# Changes to an antibody Fv against a sigma-70 region 2 protein

The target is an RNA polymerase sigma-70 region 2 domain-containing protein from Thermomonosporaceae.

Target sequence: MTLEPPPDRELWIRARDGDERAFGELFDRHSRTIYNYCFRRTADWSAAEDLTSVVFMETWRRRAKVRLSTDSLLPWLYGVAANVLNNHRRSLRAASWFGWDVAEVEPVTVRVCEDV

Starting Fv, each chain numbered sequentially: VH: EVQLQESGPSLVKPSQTLSLTCSVTGDSVTDQERSWIRKFPGNKLEYMGYIDVIGDTGYHPSLKSRISITRDTSKNQYYLQLNSVTTEDTATYYCASLEQGVWGAGTTVTVSS VL: DIVLTQSPATLSVTPGDSVSLSCRASQSIRDFLHWYQQKSHESPRLLIKYATTRLSGIPSRFSGSGSGTDFTLSINSVETEDFGMYFCQQNMQLPFTFGGGTKLEIK

Predicted starting complex, target first:
Amino acid sequence: MTLEPPPDRELWIRARDGDERAFGELFDRHSRTIYNYCFRRTADWSAAEDLTSVVFMETWRRRAKVRLSTDSLLPWLYGVAANVLNNHRRSLRAASWFGWDVAEVEPVTVRVCEDV
Amino acid sequence: EVQLQESGPSLVKPSQTLSLTCSVTGDSVTDQERSWIRKFPGNKLEYMGYIDVIGDTGYHPSLKSRISITRDTSKNQYYLQLNSVTTEDTATYYCASLEQGVWGAGTTVTVSS
Amino acid sequence: DIVLTQSPATLSVTPGDSVSLSCRASQSIRDFLHWYQQKSHESPRLLIKYATTRLSGIPSRFSGSGSGTDFTLSINSVETEDFGMYFCQQNMQLPFTFGGGTKLEIK
């Protein structure tokens, strides 16, 4: 008996067609990865949970526009997460501006296959 | 199937730069966060750092002043550079994609005069 | 740094015995705890990720439990191929850290 989970691309094709269970499997598979990515960059559990939810909501909302360039959804998820984090960091920098002098690091612009 | 393979010198002199290459097959080097880990004599493992999908890096604080992790998407490789090595840097070096649970076989580097 | 303390350092057993390996974190790491096996001259092999999730292809005799600071890897009815080193690893925050390992050896 061989129990092999389907690749992301197979699940993604079904999710694009509105299969919520297939998207739920992608969420179960990758949400902790995205959570950890966000937590490492915010050091805030609540922010990391909120940002992760935003990443997956945006991925679902935009699903018809997304074609995977590989067999993995992770590159897309990371691209969305980077943009969500950059917006979050700009909000945090604005809040901290009133309380401290800070050195700013230029945000990295992520380009993913949005136009496909 | 995703595979990782380390390459580089097995002997480096103190004060020199250690440079290692990880060759990735089975996916694109940008598909996953890619890491370097080393195992010292005595079986202590140390996470050295990563390069993520979008090219941002994170390093162990004790190494931050002398470590660099880079990648070359056209060669499907990523690299470790560790400057100013000492005998304390003698270890087995692994490249790994921790989210996939995929590790290279490891390459032993001795730092000695 | 988050310190992971594994115990015991060595566990000597007979094939067929059931064992538990402990990993304790110096602060909560929620479920960001992973278990590896490493045999001599081999790469580490990921067994369990996120405290409880067994990877595809890993025998069902391996199971993980715990959260927060106290984690356990259980091996139900040890087989001869199971002898080797076992490490826990956390990826909640940098620097990511590993436990010191538990050696599982034949009695």

All structures and binding effects here are computed predictions, not experimental measurements.

## Heavy-chain D31N

Does D31N compromise binding relative to the template, the best design so far? No, predicted binding is about equal, and the template stays. In CDR-H1, Asp31 only grazes target Thr70, Ser72 and Leu74, while Asn also brushes Pro75. The charge seems to matter little in this pose.

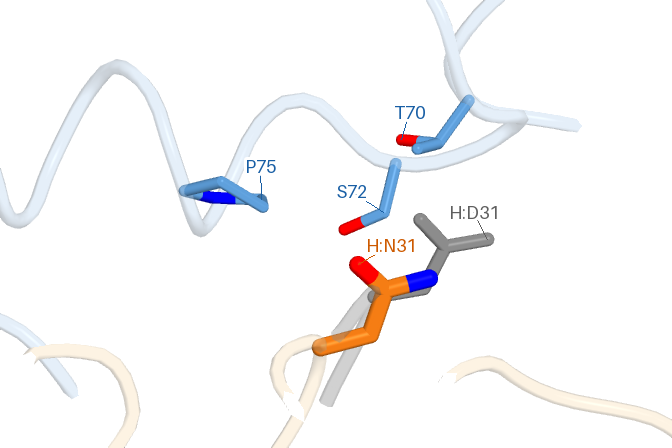
Heavy-chain D31N near target Thr70, Ser72 and Pro75, with the old side chain gray, the new orange and target residues blue. Here and below, any dashes link polar atoms that lie close in one sampled model; the text goes by what most predictions agree on, which may be fewer bonds.

## Heavy-chain T30A/E33R/D56R, light-chain F32V

Do these changes weaken or strengthen the binder's grip? They greatly weaken the predicted grip, leaving no reliable pose. In the template, heavy-chain Glu33 forms a salt bridge with target Arg40, light-chain Phe32 rests against target Tyr35, and the other two positions lack steady contacts. Reversing the charge beside Arg40 may cause repulsion, but that change is not isolated.

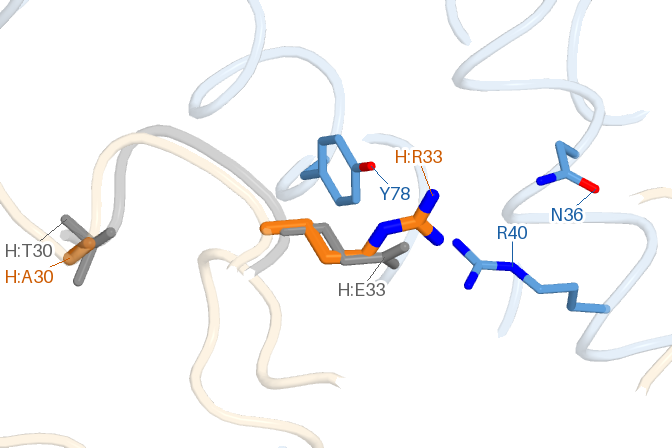
Heavy-chain T30A/E33R overlaid on the template's pose, with target Asn36, Arg40 and Tyr78.

## Heavy-chain Y50R

Does Y50R make the association less stable? Yes, far less stable in the prediction. Tyr50 in CDR-H2 lies against target Arg40, whereas the mutant cannot be placed with confidence. A positive charge is probably unwelcome near target Arg40 and Arg41.

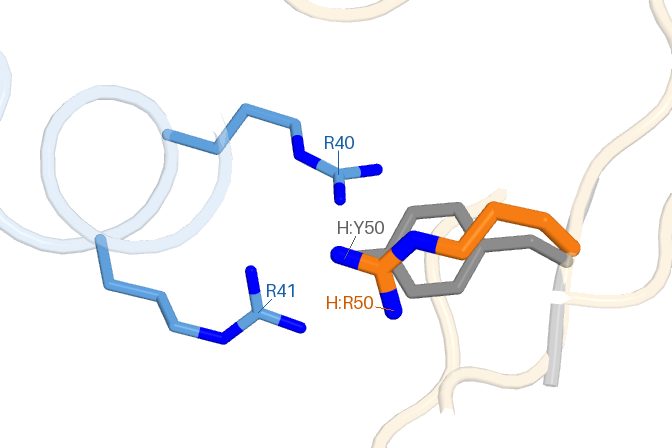
Heavy-chain Y50R overlaid on the template's pose, with target Arg40 and Arg41.

## Heavy-chain Y50S, light-chain Y50R/S56T/N91V

How does this mutant compare with the template? It is predicted to underperform badly, with no dependable pose. In the template, heavy-chain Tyr50 meets target Arg40. Light-chain Tyr50 meets target Arg32, Asn91 makes a backbone hydrogen bond with target Asn36, and light-chain Ser56 has no steady partner. Arginine facing Arg32 is one plausible cause among several.

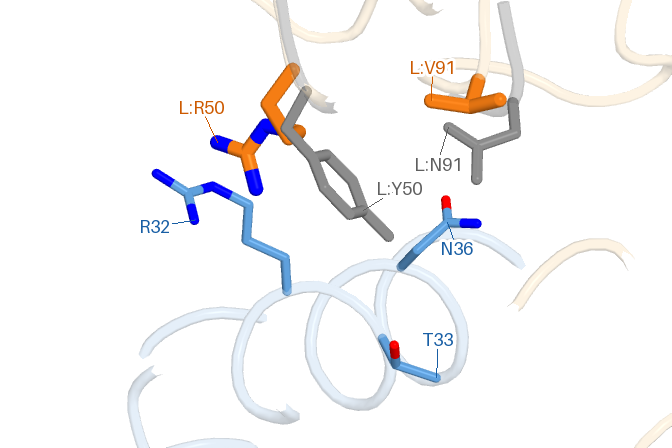
Light-chain Y50R/N91V overlaid on the template's pose, with target Arg32, Thr33 and Asn36.

## Heavy-chain Y50N

Does Y50N compromise binding? No, it is predicted to roughly match the template, which stays. Asn only skims target Arg40 and Arg41, giving up the ring's packing on Arg40. As the pose shifts, heavy-chain Asp31, Glu33 and Asp52 gain contacts with target Pro75, Arg41 and Tyr37, respectively. Heavy-chain Val53 leaves Pro75 and light-chain Arg30 loses its salt bridge to target Glu49, so gains and losses may cancel.

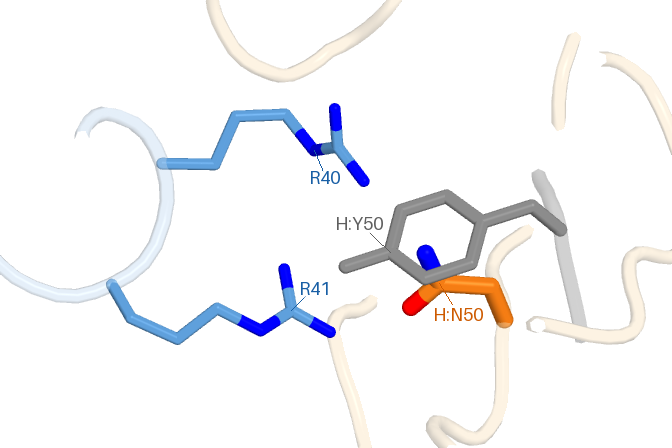
Heavy-chain Y50N with target Arg40 and Arg41.

## Heavy-chain Y50K/D52F, light-chain F32K/Y50L

Do these changes loosen or tighten the grip? They loosen the modelled grip sharply, and no trustworthy pose emerges. The original residues lie against target Arg40, Tyr78, Tyr35 and Arg32, respectively. Adding lysines and removing an aspartate probably suits this arginine-rich surface poorly, though no single change can be blamed.

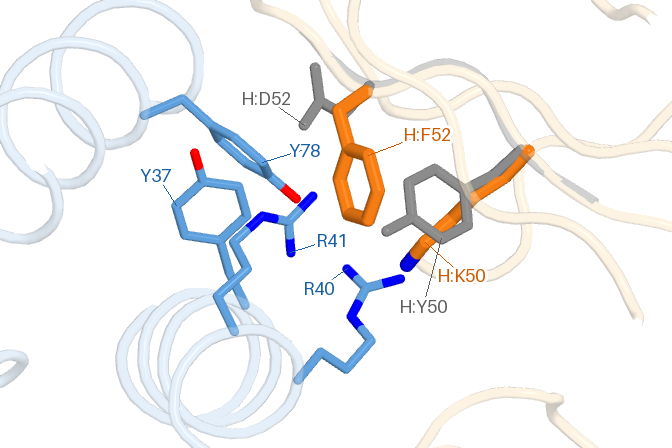
Heavy-chain Y50K/D52F overlaid on the template's pose, with target Tyr37, Arg40, Arg41 and Tyr78.

## Light-chain N91Y

Does N91Y destabilize the association? No, the computed association becomes more stable, and this mutant becomes the template. In CDR-L3, Tyr91 keeps the backbone hydrogen bond with target Asn36, while also packing against Arg32 and hydrogen-bonding to Thr33 on the target. Its longer reach and polar tip likely help. Heavy-chain Asp31 also gains a hydrogen bond to target Thr70.

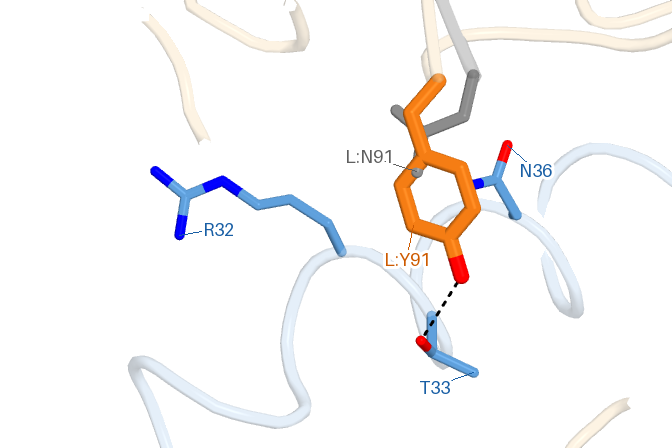
Light-chain N91Y with target Arg32, Thr33 and Asn36, the old binder overlaid on the new pose.

## Light-chain F96D

How does F96D affect the binder? It is expected to underperform the template. This CDR-L3 position trades packing against target Asn36 for a salt bridge with target Arg40. The pose shifts and other contacts form, but heavy-chain Asp31 loses target Thr70 and Ser72, and heavy-chain Tyr50 leaves Arg40. The new bridge may not repay losing a ring and stripping water from a carboxylate.

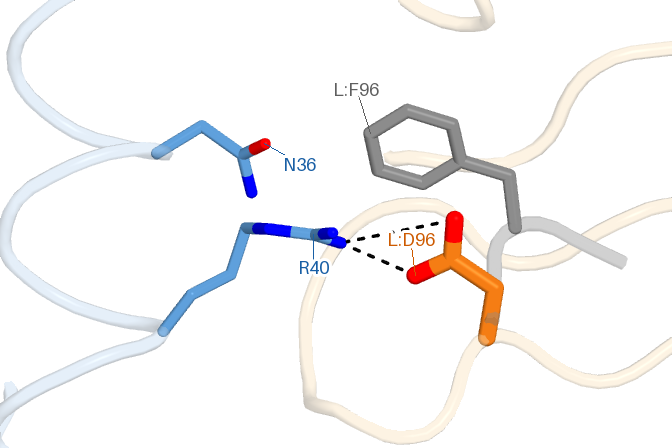
Light-chain F96D with target Asn36 and Arg40.

## Heavy-chain Y50L

Does Y50L compromise binding? No, it is a predicted improvement and is carried forward. The pose shifts, with Leu50 against target Phe98 where Tyr met target Arg40. Heavy-chain Glu33 gains packing on target Tyr37 and a salt bridge to target Arg41. Heavy-chain Asp31 moves from target Thr70 and Ser72 to Pro75, which heavy-chain Val53 leaves. Asn50 gives a similar rearrangement without benefit on an earlier template, so leucine's hydrophobicity may matter alongside its size.

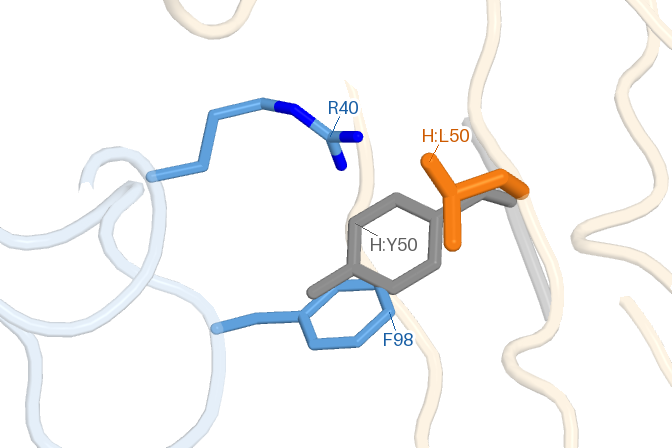
Heavy-chain Y50L with target Arg40 and Phe98, the old binder overlaid on the new pose.

## Heavy-chain Q32Y/G58F, light-chain Y50W/L55M

Do these changes weaken or strengthen the grip? They strengthen the predicted grip, and all four enter the template. In CDR-H1, Gln32 lies against target Tyr78 alone, while Tyr32 also covers target Leu74 and Pro75. In CDR-L2, Trp50 gives up tyrosine's hydrogen bond to target Thr33 but extends its packing from target Arg32 to Thr33 and Asn36, which light-chain Phe32 releases. Heavy-chain Phe58 and light-chain Met55 have no lasting contacts. Broader aromatic packing is the likely benefit, though no change is tested alone.

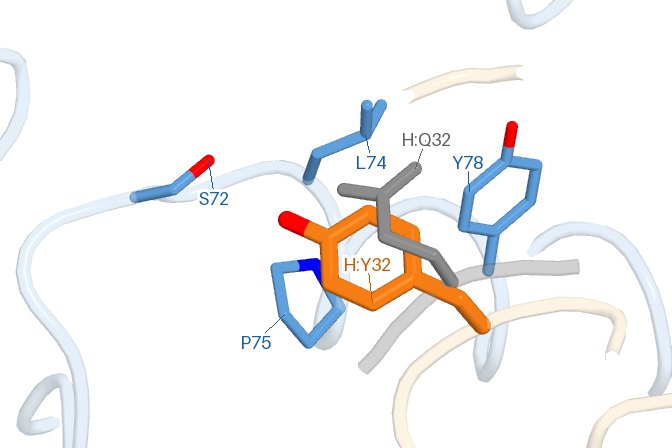
Heavy-chain Q32Y with target Ser72, Leu74, Pro75 and Tyr78.

## Heavy-chain Y32N/I54M, light-chain W50V/M92E

Is the association less stable with these changes? Yes, predicted stability falls, and the pose is different. Heavy-chain Asn32 retains only target Leu74, and heavy-chain position 54 switches from target Ala82 to Tyr78. Light-chain Val50 loses tryptophan's contacts, and Glu92 gives up methionine's packing on target Phe39 and Trp45. Together they probably sacrifice too much nonpolar contact.

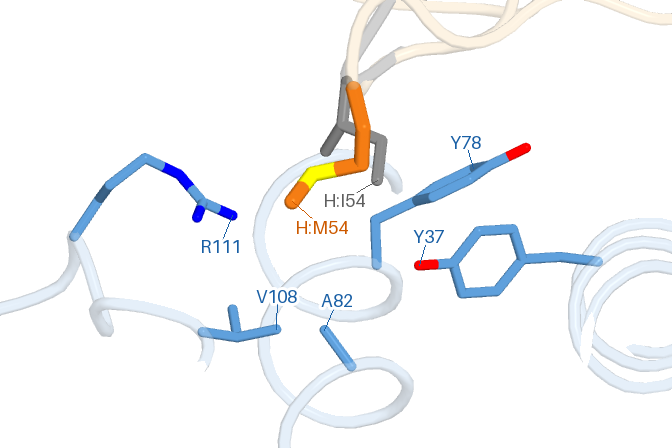
Heavy-chain I54M with target Tyr37, Tyr78 and Ala82, the old binder overlaid on the new pose.

## Heavy-chain I54P

How does I54P compare with the template? It is predicted to fall far short. Ile54 in CDR-H2 sits against target Ala82, whereas Pro meets target Tyr37 in a shifted pose. Despite new light-chain contacts, heavy-chain Tyr32 loses target Tyr78, and heavy-chain Glu33 loses target Tyr37 and Arg41. Proline's constrained backbone may distort the loop.

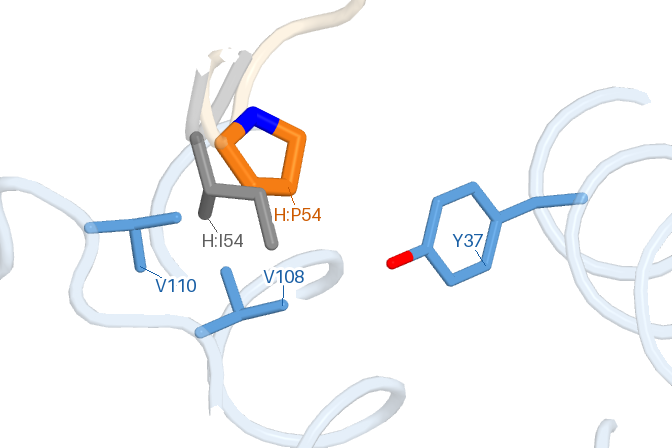
Heavy-chain I54P with target Tyr37, Val108 and Val110, the old binder overlaid on the new pose.

## Heavy-chain E33L/I54W, light-chain F32W/M92I

Do these changes compromise binding? Yes, severely in the prediction, which finds no convincing pose. Leucine cannot keep heavy-chain Glu33's salt bridges to target Arg40 and Arg41. The other changes may disturb packing on target Ala82, Tyr35, Phe39 and Trp45, but their effects cannot be separated.

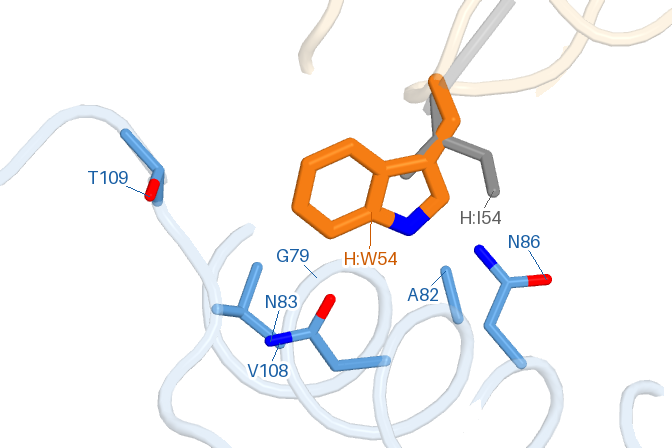
Heavy-chain I54W overlaid on the template's pose, with target Gly79, Ala82, Asn83 and Asn86.

## Light-chain L94G

Does L94G weaken or strengthen the grip? It greatly weakens the computed grip. Leu94 in CDR-L3 merely brushes target Arg40 and Gly has no steady partner, so direct contacts do not explain the size of the loss. Glycine may loosen the loop: the pose shifts, and although new contacts form, heavy-chain Asp31, Tyr32 and Glu33 lose target Arg111, Tyr78 and Tyr37, respectively.

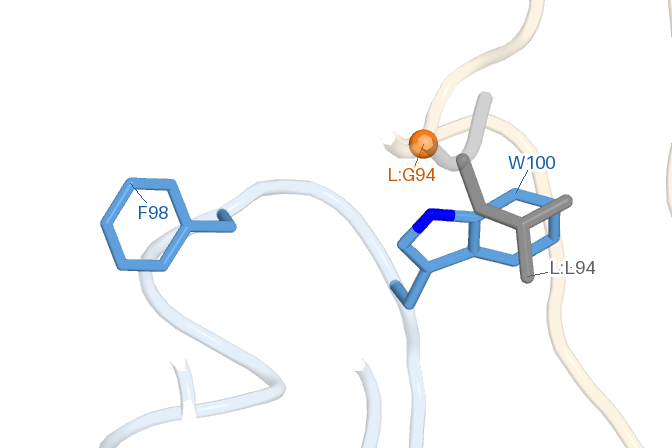
Light-chain L94G with target Phe98 and Trp100, the old binder overlaid on the new pose.

## Heavy-chain D52E

Does D52E make the association less stable? Yes, modelled stability drops. Asp52 in CDR-H2 hydrogen-bonds to target Tyr37 and pairs with target Arg41. Glu loses that hydrogen bond while adding target Arg40 and Tyr78 as partners. Its extra length may push the binder out of register, since heavy-chain Asp31 trades target Pro75 and Arg111 for Thr70 and Ser72, and heavy-chain Tyr32 leaves Pro75.

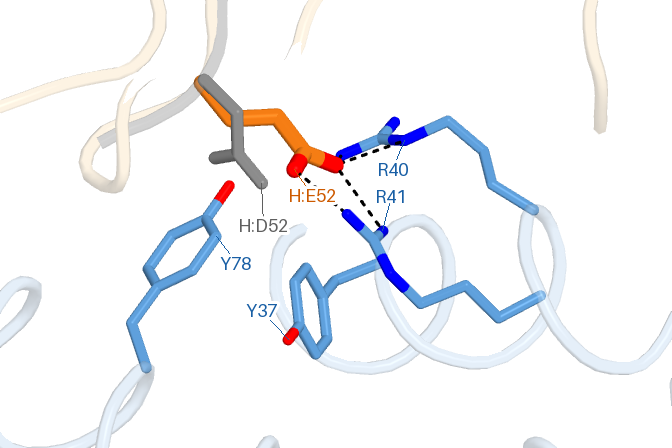
Heavy-chain D52E with target Tyr37, Arg40, Arg41 and Tyr78, the old binder overlaid on the new pose.

## What does this target want from a binder?

The best design carries heavy-chain Q32Y/Y50L/G58F and light-chain Y50W/L55M/N91Y. It is predicted to bind far better than the start, with a confidently modelled interface.

Final sequence: VH: EVQLQESGPSLVKPSQTLSLTCSVTGDSVTDYERSWIRKFPGNKLEYMGLIDVIGDTFYHPSLKSRISITRDTSKNQYYLQLNSVTTEDTATYYCASLEQGVWGAGTTVTVSS VL: DIVLTQSPATLSVTPGDSVSLSCRASQSIRDFLHWYQQKSHESPRLLIKWATTRMSGIPSRFSGSGSGTDFTLSINSVETEDFGMYFCQQYMQLPFTFGGGTKLEIK

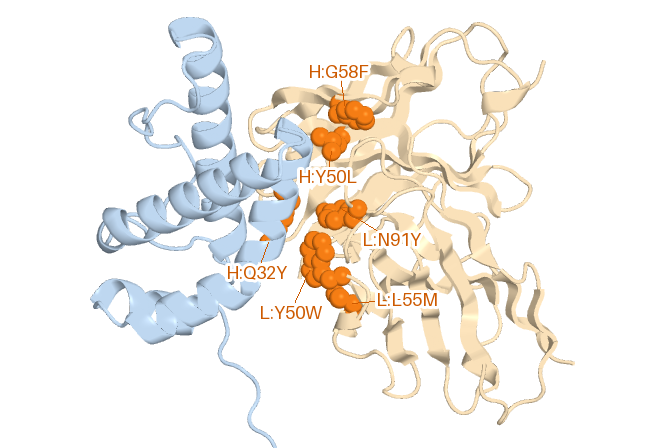
The final complex, with the target pale blue, the binder pale orange and changed side chains as orange spheres.

The predictions favor acidic residues facing the target's arginines: heavy-chain Glu33 at Arg40 and Arg41, the short Asp52 at Arg41, Asp56 at Arg89 and Asp31 at Arg111, plus light-chain Asp31 at Arg32.

They also favor aromatics along the target's helices. Heavy-chain Tyr32 covers target Leu74, Pro75 and Tyr78, while light-chain Phe32, Trp50, Tyr91 and Phe96 line the stretch from target Arg32 to Arg40. Nonpolar side chains suit heavy-chain positions 50 (Leu) and 54 (Ile), and light-chain positions 92 (Met) and 94 (Leu).

The predictions argue against new positive charges near the arginines, proline at heavy-chain 54, glycine at light-chain 94, and trading the ring of light-chain Phe96 for a salt bridge.